# A helical minibinder against a Rhodospirillales PAS fold-4 protein

The target was a PAS fold-4 domain-containing protein from Rhodospirillales, and the sequence used may represent just one domain of it. Its site combined short helices and loops with a hydrophobic stretch of β-sheet, bordered by charged side chains.

Target sequence: MQFFWKVPVNRFRPRHDAGPSRPTIAVTLAESEATEACRRLLAHIRTLSPGGPARKDRIRPYELPGDLLPHICLLDVLPGDRYRFRLFGTALVDAYGGDATGRMLSEIETGESLEHAHDVCRQVVVSRQPVLTRISFETGLGPIVYDRVVLPLVDAEGEVHWLMALIRIIEGAERHSLLAGLGERLLAVG

Starting binder, 63 residues: MTIEEKYAEKFRELFRDFLREVRRRARRNKNGEISEEELARLIRRRLDRARSLLQLPEFFEED

Co-folded model of the target and the binder:
């Protein structure tokens, strides 16, 4: 699936031939194992709704940790176990080479990555609990590792209609920048 | 405090330690000066935070 909108004829050097497929390793984390960015977001959310999912209408953007804002995406939960991006953070745009706002999750992820991201979103909706994942893969320049948290947001009736996700690279940021500049897709959005 | 004042305070916060960060990066370099590329990168990061902050109200306040 192409994330790069209706952008005109190839402004990048064409996709380089995909290197050898690299297995993506995804490990569910306990909160204490996740990077500080994920823990800080969860701690903030917990102050708004101790013991349950936070209500969307209680989140104030000016109270979110400012350094996390570019790394956040927001999704609608749609009938039929479908997910649509409502906001796609600027740092994620750089990682995927485009703005996925308005697109379905199935339009921007494919294969095993799509299946995993979709399963995580469904797990969050059903359990009403955050899911933290450490995702890693090897590149020709070394490993890239990132942490992803996906958490539920509810309406006034307590129904999960939205998801908030935060994605932070914890190893290989320089390698990621170099590879993204070459047109490689390096992050699963979830 | 009004909603506008809360956003104004947040905008100031997004840049609160910018000068300290510039000085810290300059001290790491042999010539004691931050490079133009490094400075542009720090500015871009702060602007990205500000831009992201402005996009959130459409989601959180439209309902």
């Amino acid at each position: 699936m192409q994330f790069f909108w209706k952008v005109p004829v190839n402004r990048f050097r064409p996709r380089h031939d995909a290197g050898p497929s690299r297995p993506t390793i995804a490990v569910t984390l306990a909160e204490s194992e996740a990077t500080e960015a994920c823990r800080r977001l969860l701690a903030h959310i917990r102050t708004l709704s101790p013991g349950g999912p936070a209500r969307k209408d209680r989140i104030r953007p000016y109270e979110l940790p400012g350094d996390l804002l570019p790394h956040i995406c927001l999704l609608d939960v749609l009938p039929g176990d479908r997910y649509r991006f409502r906001l796609f953070g600027t740092a994620l745009v750089d990682a995927y080479g485009g703005d996925a706002t308005g697109r379905m999750l199935s339009e921007i992820e494919t294969g095993e990555s799509l299946e995993h991201a979709h399963d995580v979103c469904r797990q969050v909706v059903v359990s009403r609990q955050p899911v933290l994942t450490r995702i890693s893969f090897e590149t020709g320049l070394g490993p890239i590792v990132y942490d992803r948290v996906v958490l539920p947001l509810v309406d006034a009736e307590g129904e999960v209609h939205w998801l908030m996700a935060l994605i932070r690279i914890i190893e290989g940021a320089e390698r990621h920048s170099l590879l993204a500049g070459l047109g490689e897709r390096l992050l699963a959005v979830g | 405090m009004t909603i506008e004042e809360k956003y104004a305070e947040k905008f100031r916060e997004l840049f609160r330690d910018f000068l300290r960060e510039v000085r810290r990066r300059a001290r790491r370099n042999k010539n004691g000066e931050i490079s133009e590329e490094e400075l542009a990168r720090l500015i871009r990061r702060r602007l990205d935070r500000a831009r992201s902050l402005l996009q959130l109200p459409e989601f959180f306040e439209e309902d």

The binder's first helix lay against target Y62 and G66. Its second ran past target P70, L69 and P61 toward the sheet, and its acidic tail formed salt bridges with target K56 and R86. Every structure and binding outcome described here was computed, and none came from measurement. Each variant was made from, and compared with, the best design at that point, called the parent sequence.

## Along the second helix

R44M + E61Y reduced predicted binding. Neither original residue, both on the binder's second helix, had a steady target contact, yet the variant could not be placed on the target with confidence. The contacts did not explain the loss, and the edits were not kept.

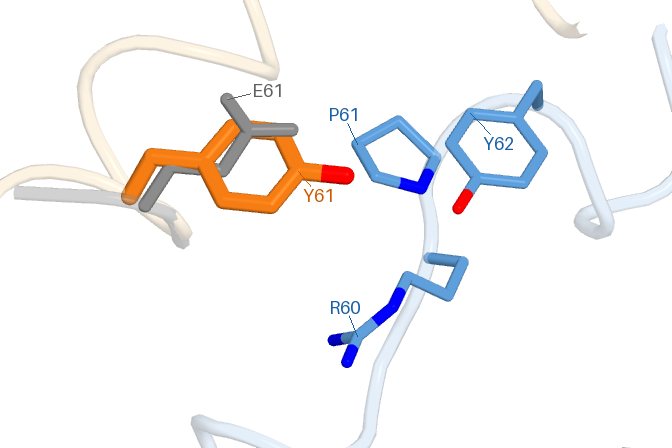
Binder edit E61Y near target R60, P61 and Y62, with the old side chain in gray, the new one in orange and target residues in blue. These views use one predicted model apiece and draw its polar contacts as dashes; only those that persist from model to model count as bonds in the text.

With L53F, predicted binding was greatly reduced. The binder's leucine had nestled against target P61 and L69, whereas the phenylalanine variant had no reliable bound arrangement. Both side chains are hydrophobic, so the larger, flatter ring was probably the wrong shape for this spot.

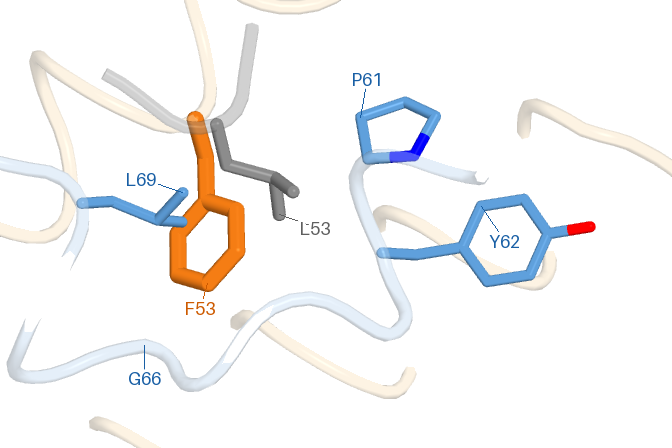
Binder edit L53F among target P61, Y62, G66 and L69.

F59N sharply reduced predicted binding. Near the end of the second helix, binder F59 had rested against target K56, L74, R86 and W162, and its backbone had hydrogen-bonded to K56. With asparagine, the placement became uncertain. A small amide presumably could not replace a ring that covered both hydrophobic side chains and the long stems of basic ones.

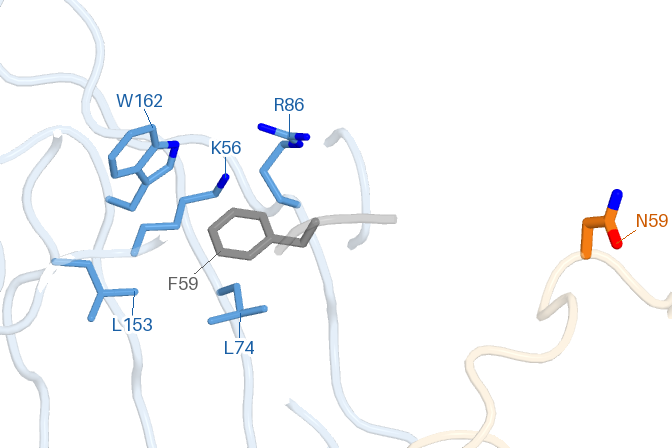
Binder edit F59N, laid onto the earlier design's pose, with target K56, L74, R86, L153 and W162.

R20A + R51I improved predicted binding, and this variant became the parent sequence. Binder position 20, on the first helix, had no lasting target contact before or after. On the second helix, R51 had leaned on target T90, which isoleucine only grazed, so added contact did not explain the gain. Removing two positive charges from an arginine-rich binder may have helped, but neither edit could be credited alone.

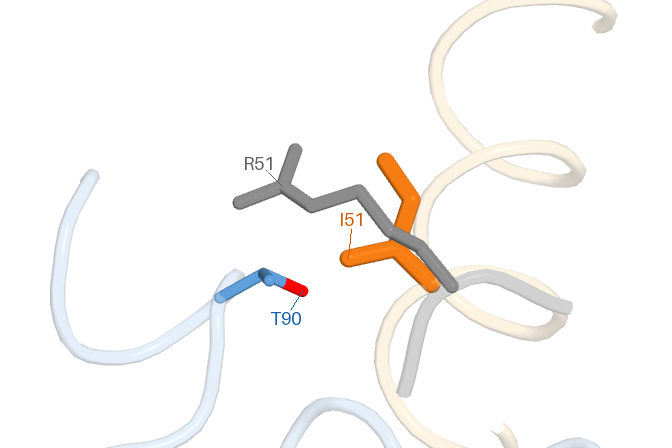
Binder edit R51I beside target T90.

R44M by itself left predicted binding essentially unchanged and was not adopted. Neither side chain engaged the target steadily, and the loss of a contact between binder F59 and target L153 carried no evident cost. This hinted that E61Y had been the liability in the earlier pair, although the parent sequence had since changed.

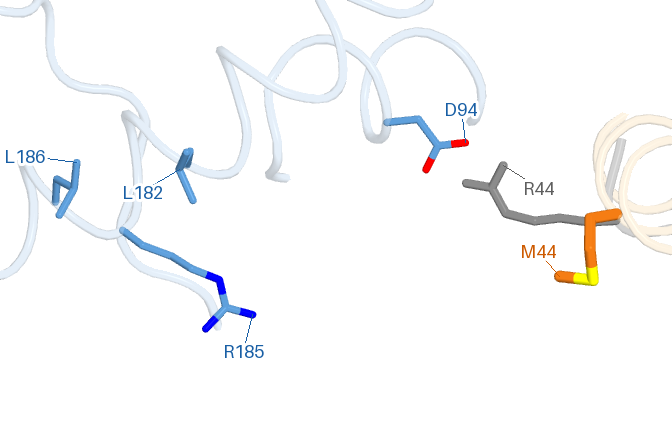
Binder edit R44M with target D94, L182, R185 and L186.

For R44M + Q55N, predicted binding was greatly reduced. Binder Q55 had only brushed target L87 and T90, yet the variant gave no dependable complex. Because R44M alone was tolerated, suspicion fell on Q55N or the combination. Asparagine is shorter than glutamine and less favorable in a helix, so it may have unsettled this stretch of the binding face.

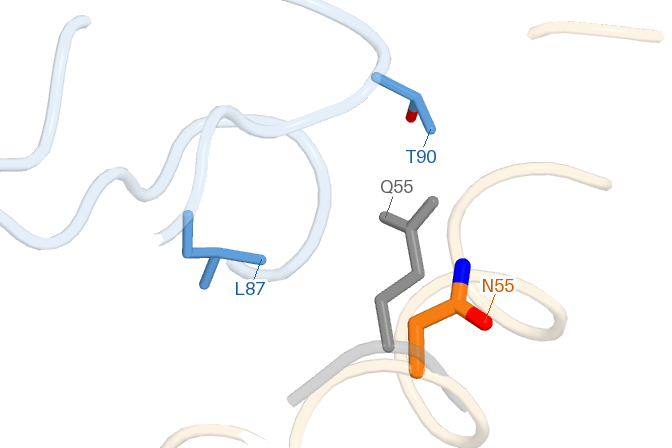
Binder edit Q55N beside target L87 and T90.

## The target's G66–P70 segment and the sheet

L14V + R49S brought a large reduction in predicted binding. Binder L14, on the first helix, had made slight contact with target G66, while R49, on the second, had stretched across target G66, D67 and P70. The variant's position on the target was unresolved. Serine lacks arginine's reach and its charge near the acidic D67, and valine suits helices less well than leucine, so either edit could have contributed.

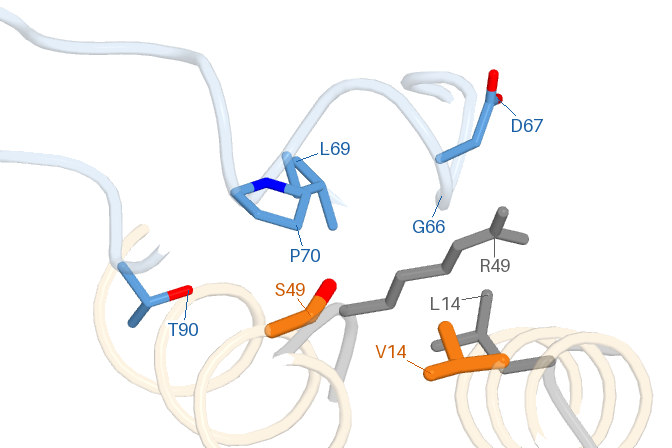
Binder edits R49S and L14V with target G66, D67, L69, P70 and T90.

A40V + F59L also strongly reduced predicted binding. Binder A40 had no regular target contact, whereas F59 in this parent sequence touched target K56, L74, R86, L153 and W162. No convincing complex emerged. Together with F59N, the result suggested that this patch needed a broad aromatic ring as well as hydrophobicity, though a cost from placing valine in the second helix could not be excluded.

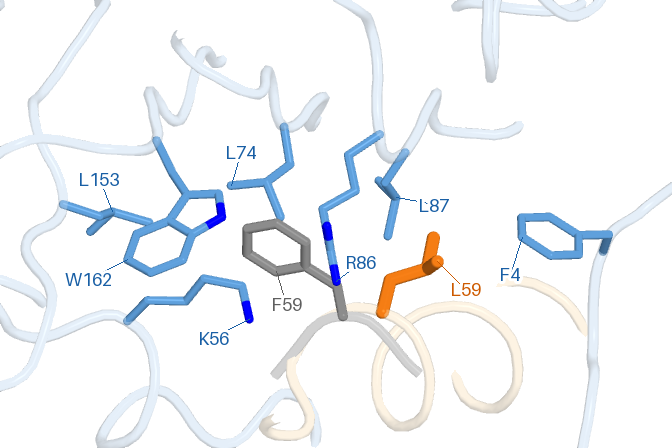
Binder edit F59L among target residues including K56, L74, R86, L153 and W162.

## Around target P61 and Y62

Predicted binding was greatly reduced by K6H. This lysine on the binder's first helix had lain against target Y62, and the histidine variant could not be positioned reliably. Lysine can lay its flexible chain along an aromatic ring and bring a positive charge close to it. The shorter, mostly neutral histidine probably did this poorly.

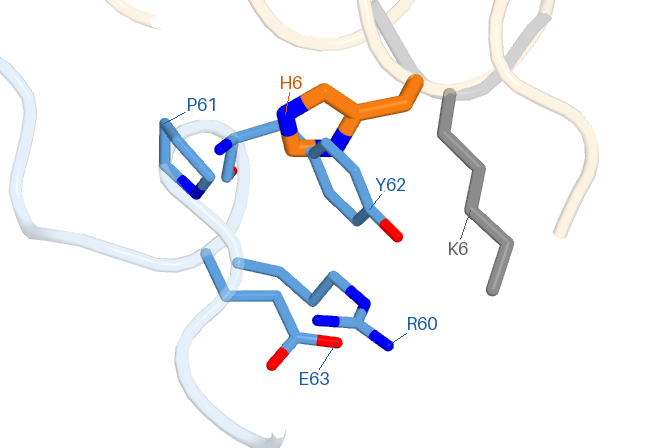
Binder edit K6H, laid onto the earlier design's pose, with target R60, P61, Y62 and E63.

Y7A, at the neighboring position, reduced predicted binding by a wide margin. The binder's tyrosine had contacted both P61 and Y62 of the target, and without it the binding mode was uncertain. Aromatic rings pair well with proline and with each other, and alanine's methyl group likely left that surface uncovered.

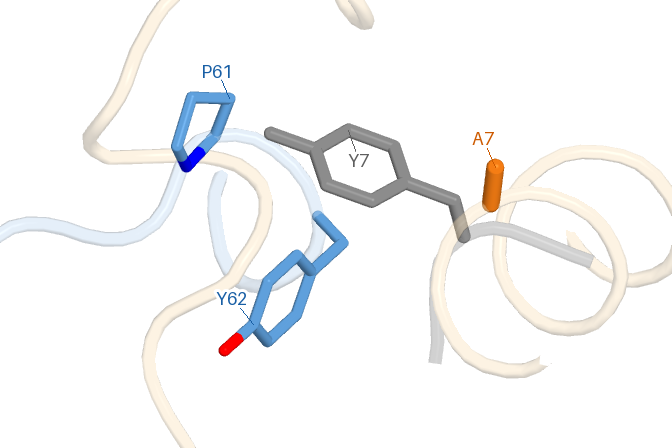
Binder edit Y7A, laid onto the earlier design's pose, with target P61 and Y62.

After L53K, predicted binding was far lower than that of the parent sequence. Leucine's fit against target P61 and L69 gave way to a complex too uncertain to interpret. Burying a charge between two nonpolar residues was the likely penalty.

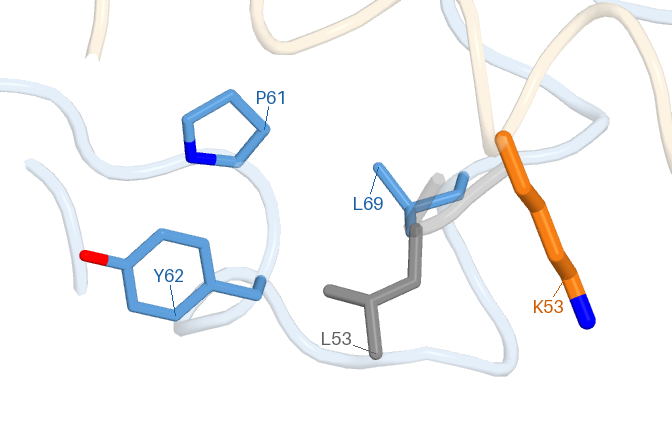
Binder edit L53K with target P61, Y62 and L69.

P57M greatly improved predicted binding and was carried into the parent sequence. The binder's proline had sat against target P61, which methionine only skimmed, so the benefit seemed to lie elsewhere. Binder I51 gained contact with target T90, S52 with target P70, and Q55 with target L87, while F59 lost target L153. Proline lacks the amide hydrogen needed for helical hydrogen bonding, and replacing it plausibly let the second helix settle more evenly along the site.

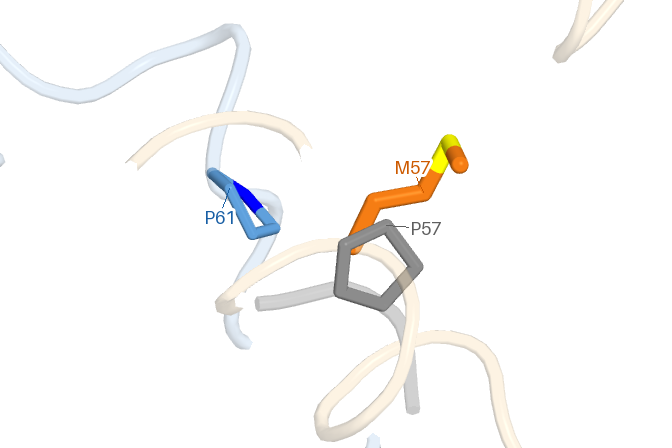
Binder edit P57M beside target P61.

## The rim at target T90 and D94

With D48F, predicted binding was about unchanged. Binder D48, on the second helix, had touched target P70 and T90 while lying near the like-charged target D94. Phenylalanine kept both contacts, added one with D94 and formed a backbone hydrogen bond to T90. Binder S52 also gained a hydrogen bond to the T90 backbone but lost contact with P70. This apparently better chemistry gave no clear net benefit, and D48 was retained.

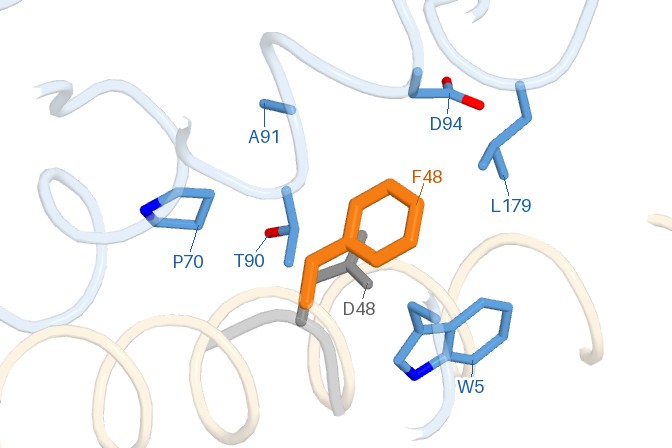
Binder edit D48F with target residues including W5, P70, T90 and D94.

## The central face and its flanks

K6H + L53F greatly reduced predicted binding. Here the contacts could be read: binder H6 still met target Y62, and F53 kept target P61 and L69 while also reaching Y62. Each edit had been costly alone in an earlier parent sequence, and the pair remained so with M57 present. Touching the same residues apparently did not mean fitting them equally well.

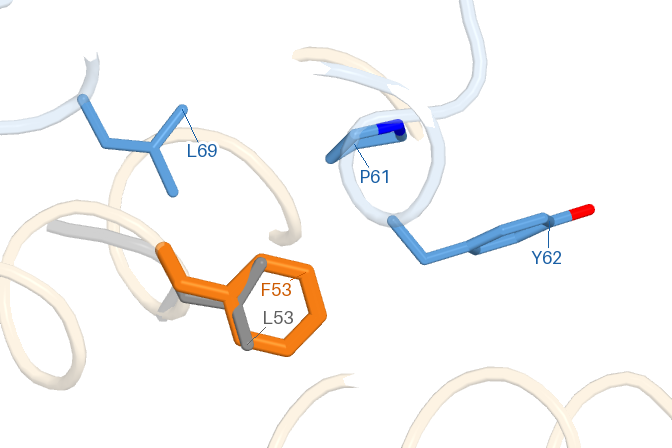
Binder edit L53F, from K6H + L53F, with target P61, Y62 and L69.

K30P + L53F gave a steep reduction in predicted binding. Binder position 30, in a loop, had no steady contact in either form, and F53 again reached target Y62. Binder E13 gained a hydrogen bond to the backbone of target G66, and M57 closed onto target P61. However, binder Y7 and L56 both lost P61, and F60 lost target L74. The ring may have displaced its neighbors, although an effect of the proline could not be separated out.

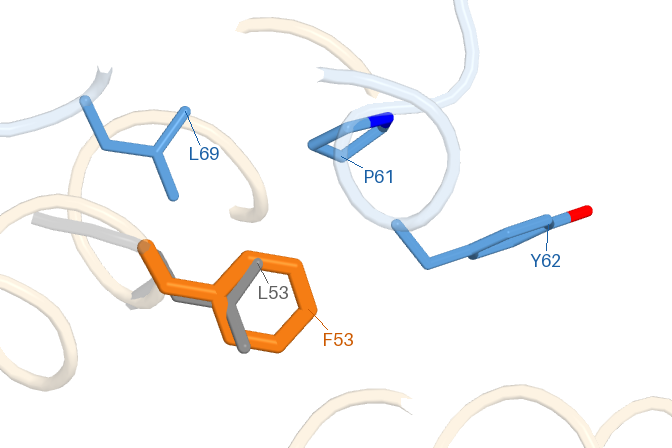
Binder edit L53F, from K30P + L53F, with target P61, Y62 and L69.

Predicted binding was reduced with S52A + Q55S. On the binder's second helix, position 52 still touched target L69 and P70, and position 55 still touched target L87, so the contacts offered no explanation. Both variants that shortened Q55 had fared worse, which was consistent with a preference for glutamine's length or helical tendency, but each carried a second edit.

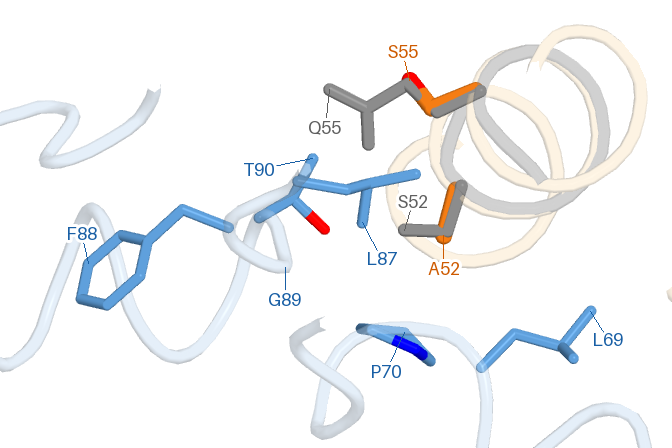
Binder edits S52A and Q55S with target residues including L69, P70, L87 and T90.

L53F + E61Y heavily reduced predicted binding. Binder E61 had lightly touched target R60, P61 and Y62, and tyrosine made fuller contact with the first two. F53 once more added target Y62, accompanied by the same gains at binder E13 and M57. Binder Y7 and L56 again lost target P61, and L56 also lost target I72. The recurrence of this pattern with a different partner edit pointed to crowding by F53.

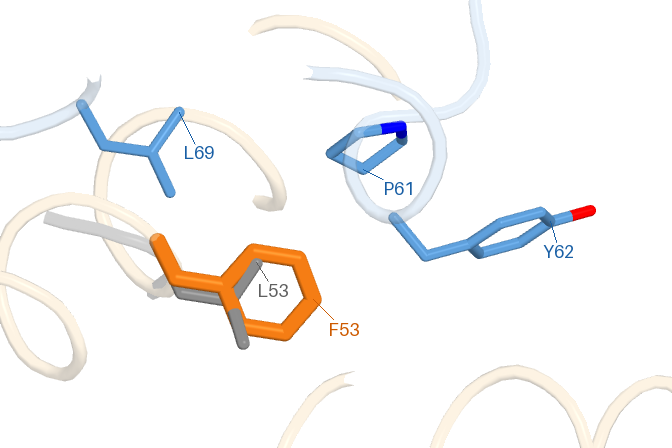
Binder edit L53F, from L53F + E61Y, with target P61, Y62 and L69.

With K6H + R23E, predicted binding was greatly reduced. Binder position 23, on the first helix, had no persistent contact either way, and H6 stayed against target Y62. Elsewhere, binder Y7 lost target P61, D48 lost target P70, and L56 lost target I72. Every variant containing H6 had fared badly, suggesting that histidine seated the binder less well, though the charge reversal may also have contributed.

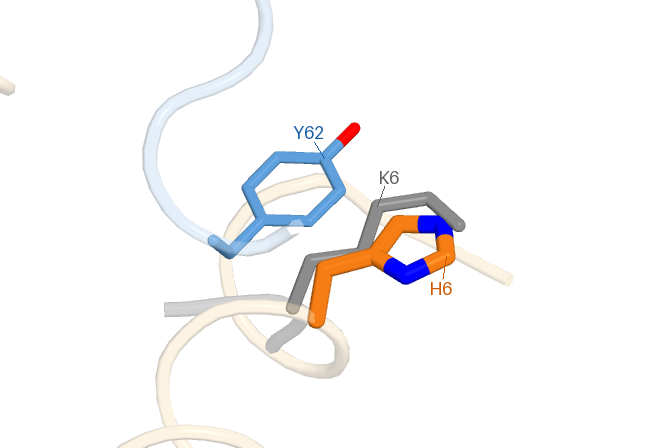
Binder edit K6H beside target Y62.

## The interface as a whole

The best design carried R20A + R51I + P57M. Its predicted binding was greatly improved over the start, and its interface was modelled with confidence.

Final binder: MTIEEKYAEKFRELFRDFLAEVRRRARRNKNGEISEEELARLIRRRLDRAISLLQLMEFFEED

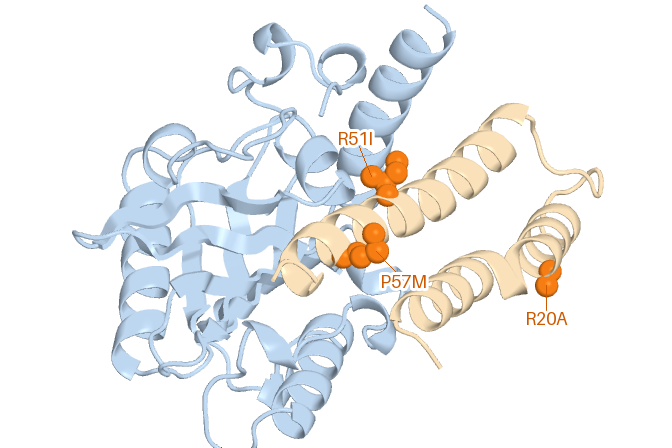
The whole final complex, with the target in pale blue, the binder in pale orange and side chains that differ from the start as orange spheres.

The predictions favored a second helix with a closely fitted hydrophobic face and methionine in place of proline at binder position 57. That face called for leucine at 53 against target P61 and L69, and phenylalanine at 59 over target L74 and W162. Binder L56 and F60 completed it, and E62 formed a salt bridge with target R86, although these three were never varied. On the first helix, the predictions favored lysine at 6 and tyrosine at 7 around target Y62.

Paired edits gave weaker support for keeping binder L14, the long polar side chains of R49 and Q55, and E61, and for using alanine at 20 together with isoleucine at 51. Binder positions 44 and 48 accepted hydrophobic replacements without clear gain. The changes to avoid, by these predictions, were a ring or a positive charge at 53, histidine at 6, and removal of the aromatic rings at 7 or 59.